Student: A tryptophan near the C-terminus stands out in this site on a Streptomyces hemerythrin domain-containing protein. The target sequence is: MPTTDAIVMLREGHKEIRRLIRSYRADRDPGVVEKFLRALTVYMHIEREGMYPRVSVLAPETELTIVAFREEHHIAEVLAAELLDMRPEEIAFDAKTSLLMDIVERHMDAEDHQWFPQVRASVGRKELREIGAWMTKLAERAPQRPRRPDRQRMWDAVAA

The starting minibinder, which has two helices, is: MKKLIDIIYFKFFSEYHLYRFKFVLRLLKKYGKKSKKKRKQILKQLKKFKNDFFDAVDDFLKR

In silico complex, binder last:
Amino acid sequence: MPTTDAIVMLREGHKEIRRLIRSYRADRDPGVVEKFLRALTVYMHIEREGMYPRVSVLAPETELTIVAFREEHHIAEVLAAELLDMRPEEIAFDAKTSLLMDIVERHMDAEDHQWFPQVRASVGRKELREIGAWMTKLAERAPQRPRRPDRQRMWDAVAA
Amino acid sequence: MKKLIDIIYFKFFSEYHLYRFKFVLRLLKKYGKKSKKKRKQILKQLKKFKNDFFDAVDDFLKR
């Protein structure tokens, strides 16, 4: 909806993702993982292409937080892409799914409780509605599957 | 079998948290001497990551 502000839109996305996380934790249904990865992909896309670039300009005092959030997105994309290449019966599938869900939940908590209040203090409602309208367009064209980032870069850097 | 899954989870968990700490240390190296304000923000982020790590370990051990 063109009148929905960006923070409201993202909080609705957080609610849906939390619902899917709770569902997976309750019964470990691999079908829920497919829905979770799809929702996560759209969510990360609208933040990466919409929210983060605009807030970086409008509230530059939060830039280091945004840089950290972009790195969290990269980690999430690596794990999500790995899950797409796995069969649900593989022993590591549940472990990787559980870690990804933990990472995403902490990321959403940091946004909901720490970053969004900072953004509201610095960015007016008109600008937030403009970002929301842009994110609506981004969501309509969003990929439904995770990007495949350079997996080697992250895990090799940790191992080195 | 649950024990094996927990070991695999903890391996990825350890790599993830090591990456977070290295990332914050790189930010400190890059910006820490250039701005007292940025240094304070980065150190606050480091404390958060430390707390997140211990909270996650506690949660894992309760499983």

Tutor: That tryptophan is the target's W155. Every structure and binding effect we discuss is computed, not measured.

Student: In binder helix 1, Y19 hydrogen-bonds to target E71 and rests against I75, M154 and V158. Is Y19L a predicted gain, loss or neutral for binding?

Tutor: A loss, so the start remains our reference, the best design so far. The variant has no reliable placement. Leucine probably misses both the ring's reach and its hydroxyl.

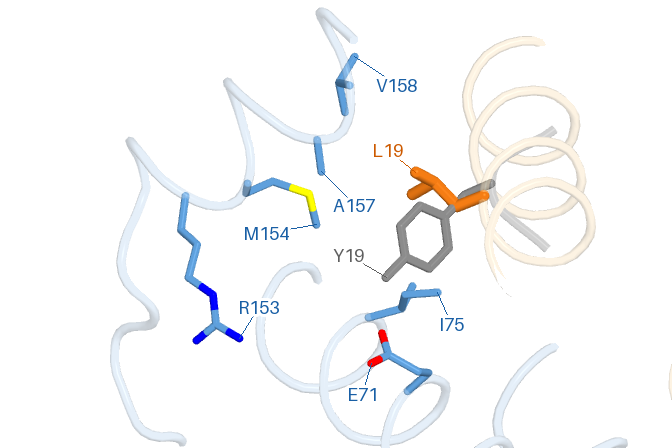
Y19L, with the old side chain gray, the new one orange, and target residues including E71, I75 and M154 blue. Each close-up shows one of several predicted models, with close polar atoms joined by dashes; a bond that most other predictions lack is treated as absent in the text.

Student: Binder F23 lies against target V67, A68 and E71. Does F23L help, hurt or do nothing?

Tutor: It is predicted to hurt, and the binder's position becomes uncertain. This patch may need a broad aromatic face.

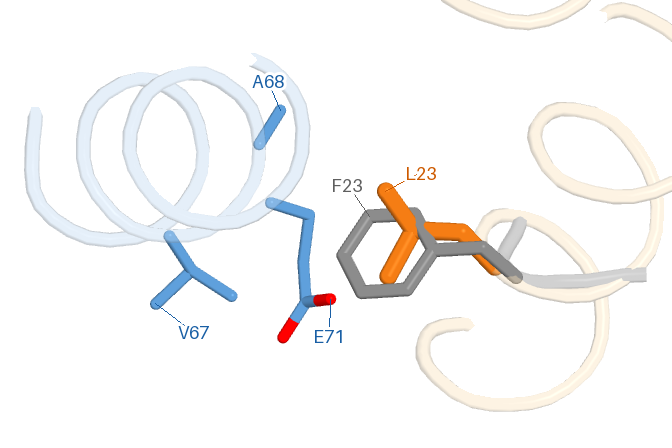
F23L beside target V67, A68 and E71.

Student: In helix 2, F49 grazes target E72, while D55 has no consistent partner. F49P with D55T would impair recognition. True?

Tutor: True, as predicted, and no dependable complex emerges. Proline could disrupt the helix, but the two mutations aren't separated.

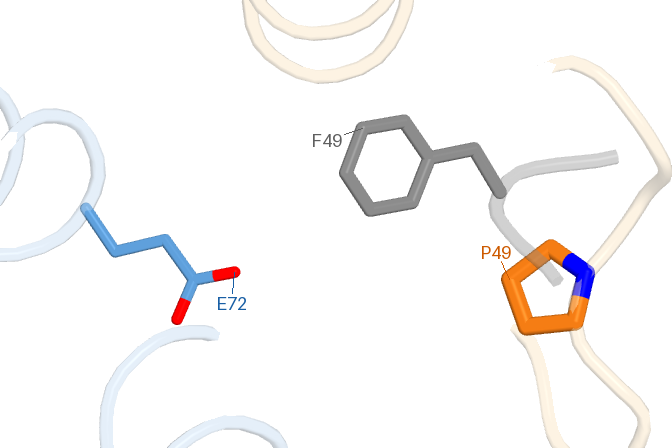
F49P near target E72, overlaid on the reference's pose.

Student: Binder I5 touches target I91, and F49 skims E72. Is I5V with F49Y an improvement over the reference?

Tutor: Yes, a predicted improvement, and both carry forward. V5 meets target D94 and A95, Y49 brushes A68 and E72, and binder Y31 leaves target L64. Valine may fit more neatly, or the hydroxyl may suit its acidic neighbour; neither earns sole credit.

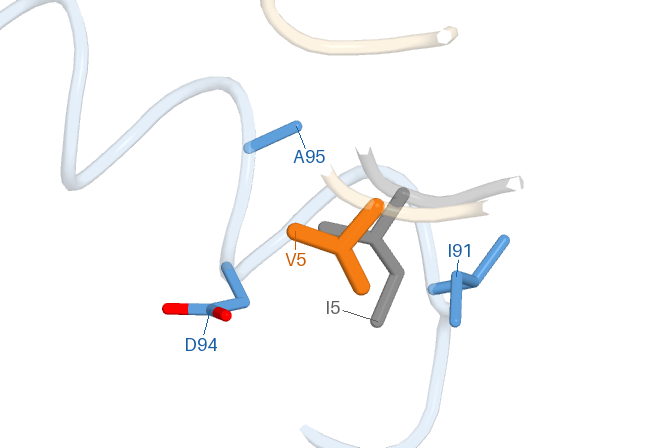
I5V among target I91, D94 and A95.

Student: Binder R20 forms a salt bridge with target E72. How would you label R20Y: gain, loss or neutral?

Tutor: Neutral in the prediction, so R20 stays. Tyrosine leans on E72 and hydrogen-bonds to it, while binder Y31 regains target L64. These contacts plausibly offset the lost charge pair.

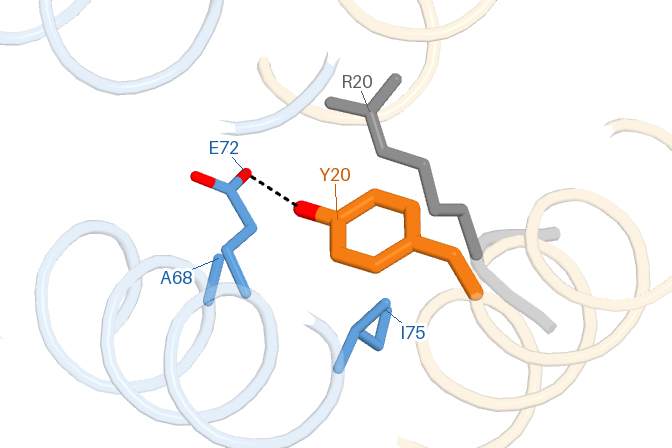
R20Y near target A68, E72 and I75.

Student: Binder Y9 hydrogen-bonds to target D102 and touches A95, S98 and L99. Y16 covers target I75, L99 and I103. How does Y9V with Y16V rate?

Tutor: It hurts predicted binding badly, leaving no trustworthy pose. Losing a hydrogen bond and so much surface could explain that, but this pair can't tell us which mutation matters.

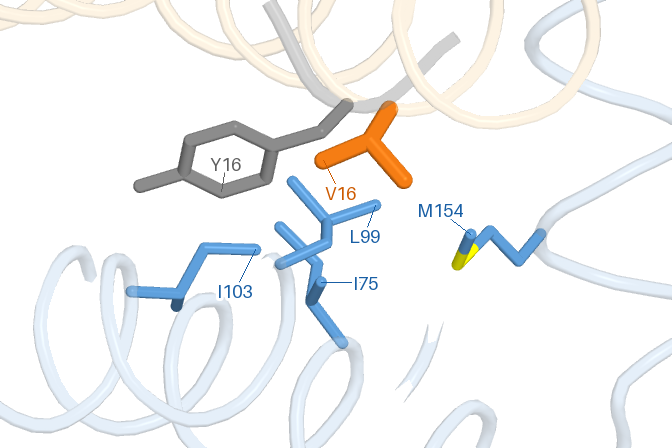
Y16V, one of the paired mutations, near target I75, L99 and I103.

Student: Binder F12 sits against target A95 and K96. Is it true that F12L would impair recognition?

Tutor: Not true; predicted recognition improves, and L12 joins the reference. It keeps only K96, and binder Y19 loses a contact with target A157. The contacts don't explain the gain, though leucine may fit the space more comfortably.

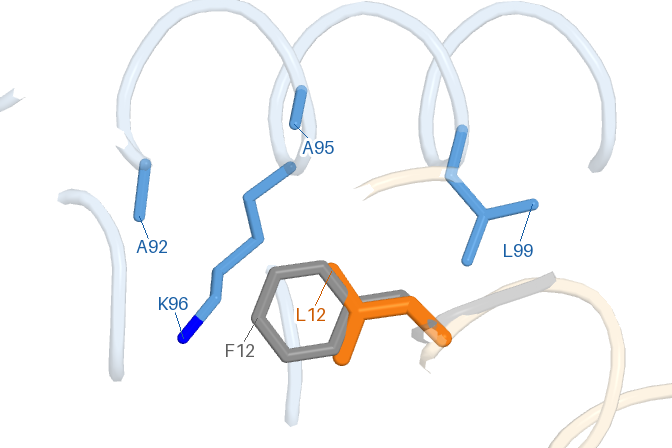
F12L beside target A95, K96 and L99.

Student: Binder Y19 now hydrogen-bonds to target E71 and touches I75, M154, W155 and V158. Does Y19K improve on the reference?

Tutor: No, it's a predicted step backward. Lysine makes a salt bridge with E71 and keeps I75 and V158, but loses M154 and W155. Binder V5 also loses a contact with target I91. A charge pair apparently cannot replace the ring's packing.

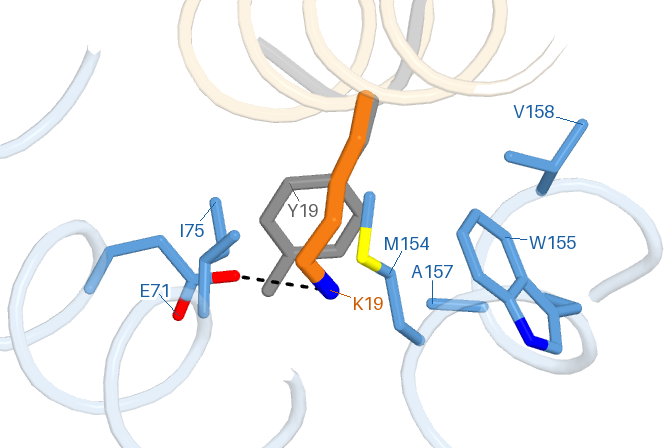
Y19K among target E71, I75, M154 and W155.

Student: The binder's last residue, R63, only brushes target D102. Is R63N a gain, a loss or neutral?

Tutor: A computed loss. Asparagine finds no lasting partner, and binder K22 loses contact with target V158. So faint an original contact explains little, although positive charge near D102 may help.

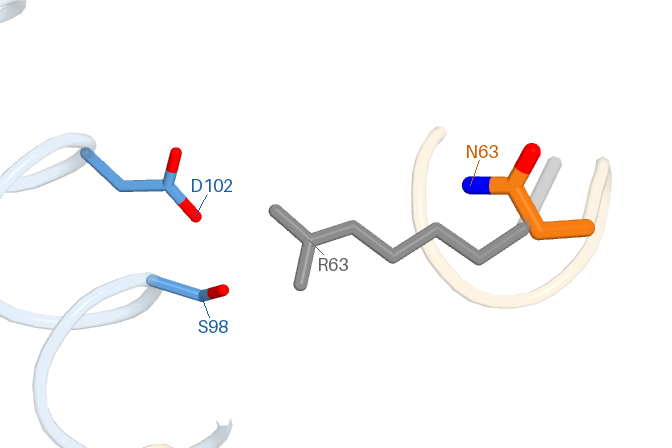
R63N near target S98 and D102.

Student: Binder Y16 currently rests on target I75 and I103. Rate Y16K: helpful, harmful or neutral?

Tutor: Very harmful to predicted binding, with no reliable pose. The likely problem is putting a charge against two hydrophobic isoleucines.

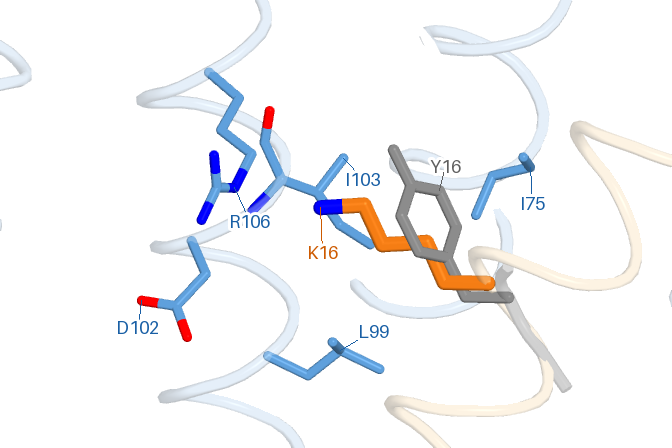
Y16K overlaid on the reference's pose, near target I75, L99 and I103.

Student: Binder I8 contacts target I91, A92 and A95. Suppose I say I8L impairs recognition. True?

Tutor: Not true; modelled recognition stays about level, and the reference keeps I8. Leucine holds I91 and A92 but not A95, and binder V5 loses target I91. The patch seems to tolerate either shape.

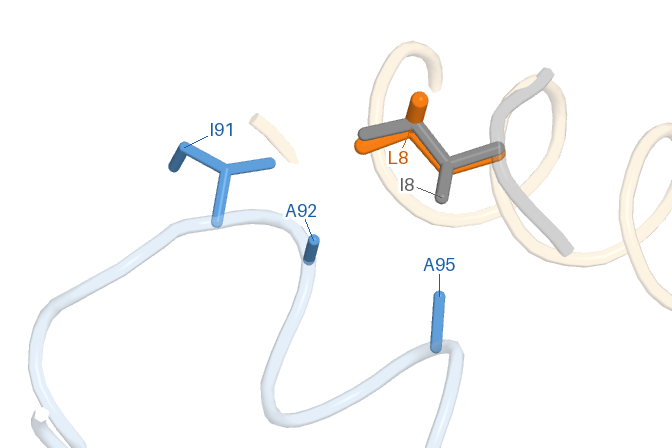
I8L beside target I91, A92 and A95.

Student: Binder L12 leans on target K96. Is the L12V variant an improvement?

Tutor: No, it's a large predicted step backward, and the binder can't be placed reliably. Valine may be too short to reach the hydrocarbon part of K96, which both leucine and phenylalanine touch.

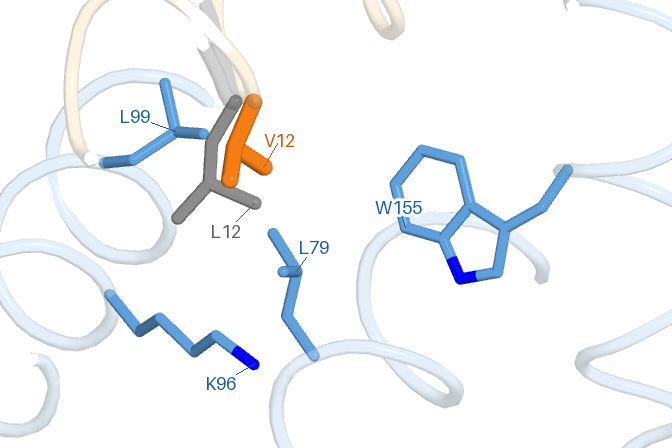
L12V among target L79, K96, L99 and W155.

Student: Binder F23 still covers target V67, A68 and E71. What label does F23L get on this reference?

Tutor: A large predicted loss. Leucine keeps A68 and E71 but loses V67, while binder Q41 gains a hydrogen bond to the backbone of target E61. Both F23L variants suggest that the ring is needed to span this patch.

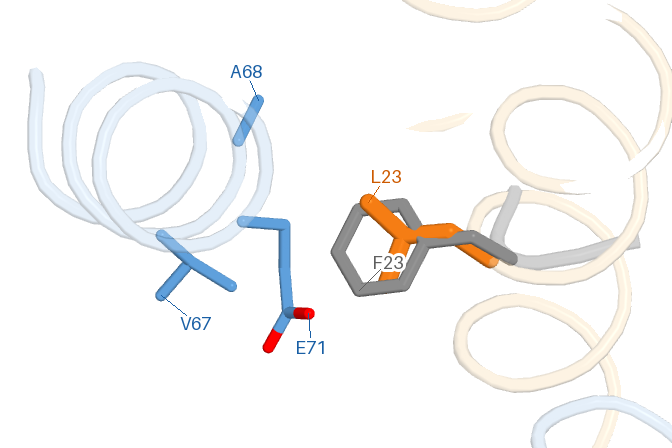
F23L on the current reference, with target V67, A68 and E71.

Student: Back to binder Y16, against target I75 and I103. Does Y16V alone help, hurt or change nothing?

Tutor: It helps predicted binding and carries forward. Valine keeps both isoleucines. Binder F13 gains target L99, Y19 gains target A157, and K22 trades target V158 for a hydrogen bond to A157's backbone. A smaller nonpolar residue may let the helix settle better. That points to Y9V in the earlier pair, although position 12 also differs between those variants.

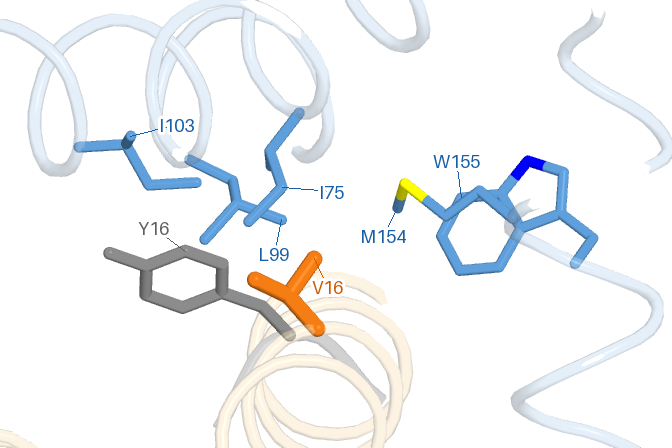
Y16V alone, near target I75, L99 and I103.

Student: Binder D52 lies against target R106 and forms a salt bridge with it. D52Y would impair recognition: true or not?

Tutor: Not true; recognition is predicted to improve, and Y52 enters the reference. The salt bridge goes, but contact with R106 remains. Aromatic rings pair well with arginine's flat, charged end, which may outweigh an exposed salt bridge.

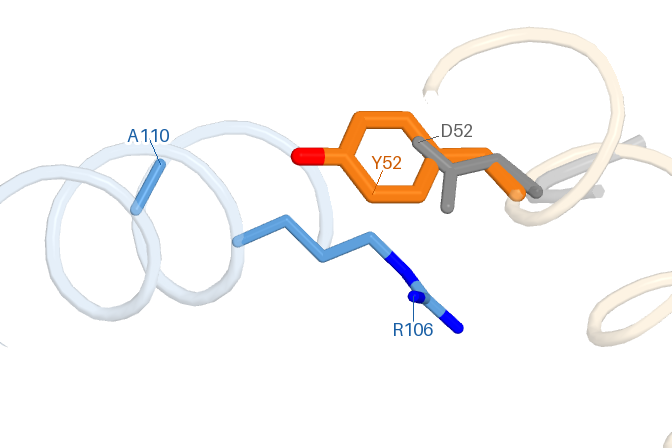
D52Y beside target R106 and A110.

Student: Binder E15 touches target W155 and V158. Y19 hydrogen-bonds to target E71 and contacts H74, I75, M154, A157 and V158. Does E15Q with Y19E improve on the reference?

Tutor: No, predicted binding takes a step backward. Q15 keeps both partners, but E19 retains only M154. Binder Y9 loses its packing against target D102, R20 its salt bridge to target E72, and Q41 its hydrogen bond to target E61. Repulsion between E19 and target E71 is plausible, though neither mutation is isolated.

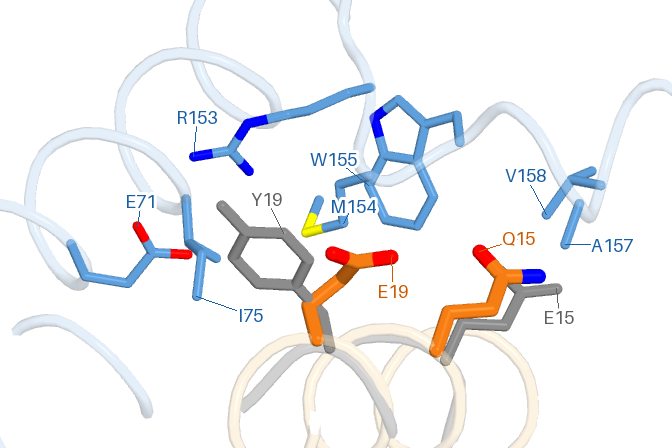
Y19E and E15Q near target E71, M154, W155 and V158.

Student: Which design comes out best overall?

Tutor: The one carrying I5V, F12L, Y16V, F49Y and D52Y. It has a confidently modelled interface and is predicted to bind far better than the start: MKKLVDIIYFKLFSEVHLYRFKFVLRLLKKYGKKSKKKRKQILKQLKKYKNYFFDAVDDFLKR

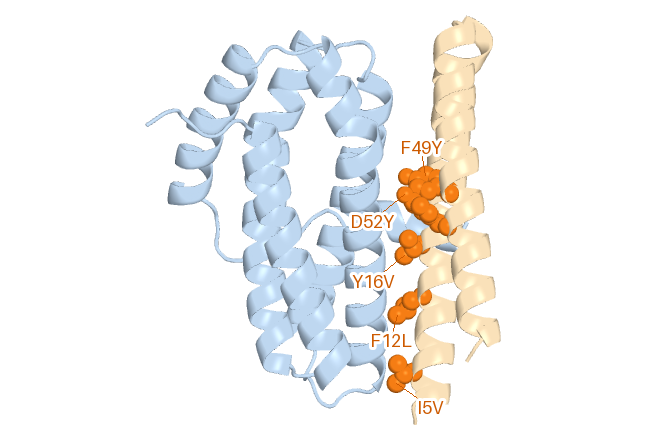
The final complex, with the target pale blue, the binder pale orange, and side chains that differ from the start as orange spheres.

Student: So what does this target want from a binder?

Tutor: The predictions favor a largely hydrophobic face on helix 1, sized to each patch. That means isoleucine or leucine at 8, leucine at 12 against target K96, and compact valine at 16 against target I75 and I103. They favor rings at 19 and 23: tyrosine to hydrogen-bond with target E71 while reaching M154, and phenylalanine to reach target V67. Binder Y9 probably matters too, through its packing and its bond to target D102.

Around that face, they favor arginine or tyrosine at 20 for target E72, tyrosine at 52 for target R106, and arginine at 63. Binder V5 and Y49 are supported only as a pair. They disfavor lysine at 16, valine at 12, leucine at 23, giving up the ring at 19, and probably proline within helix 2.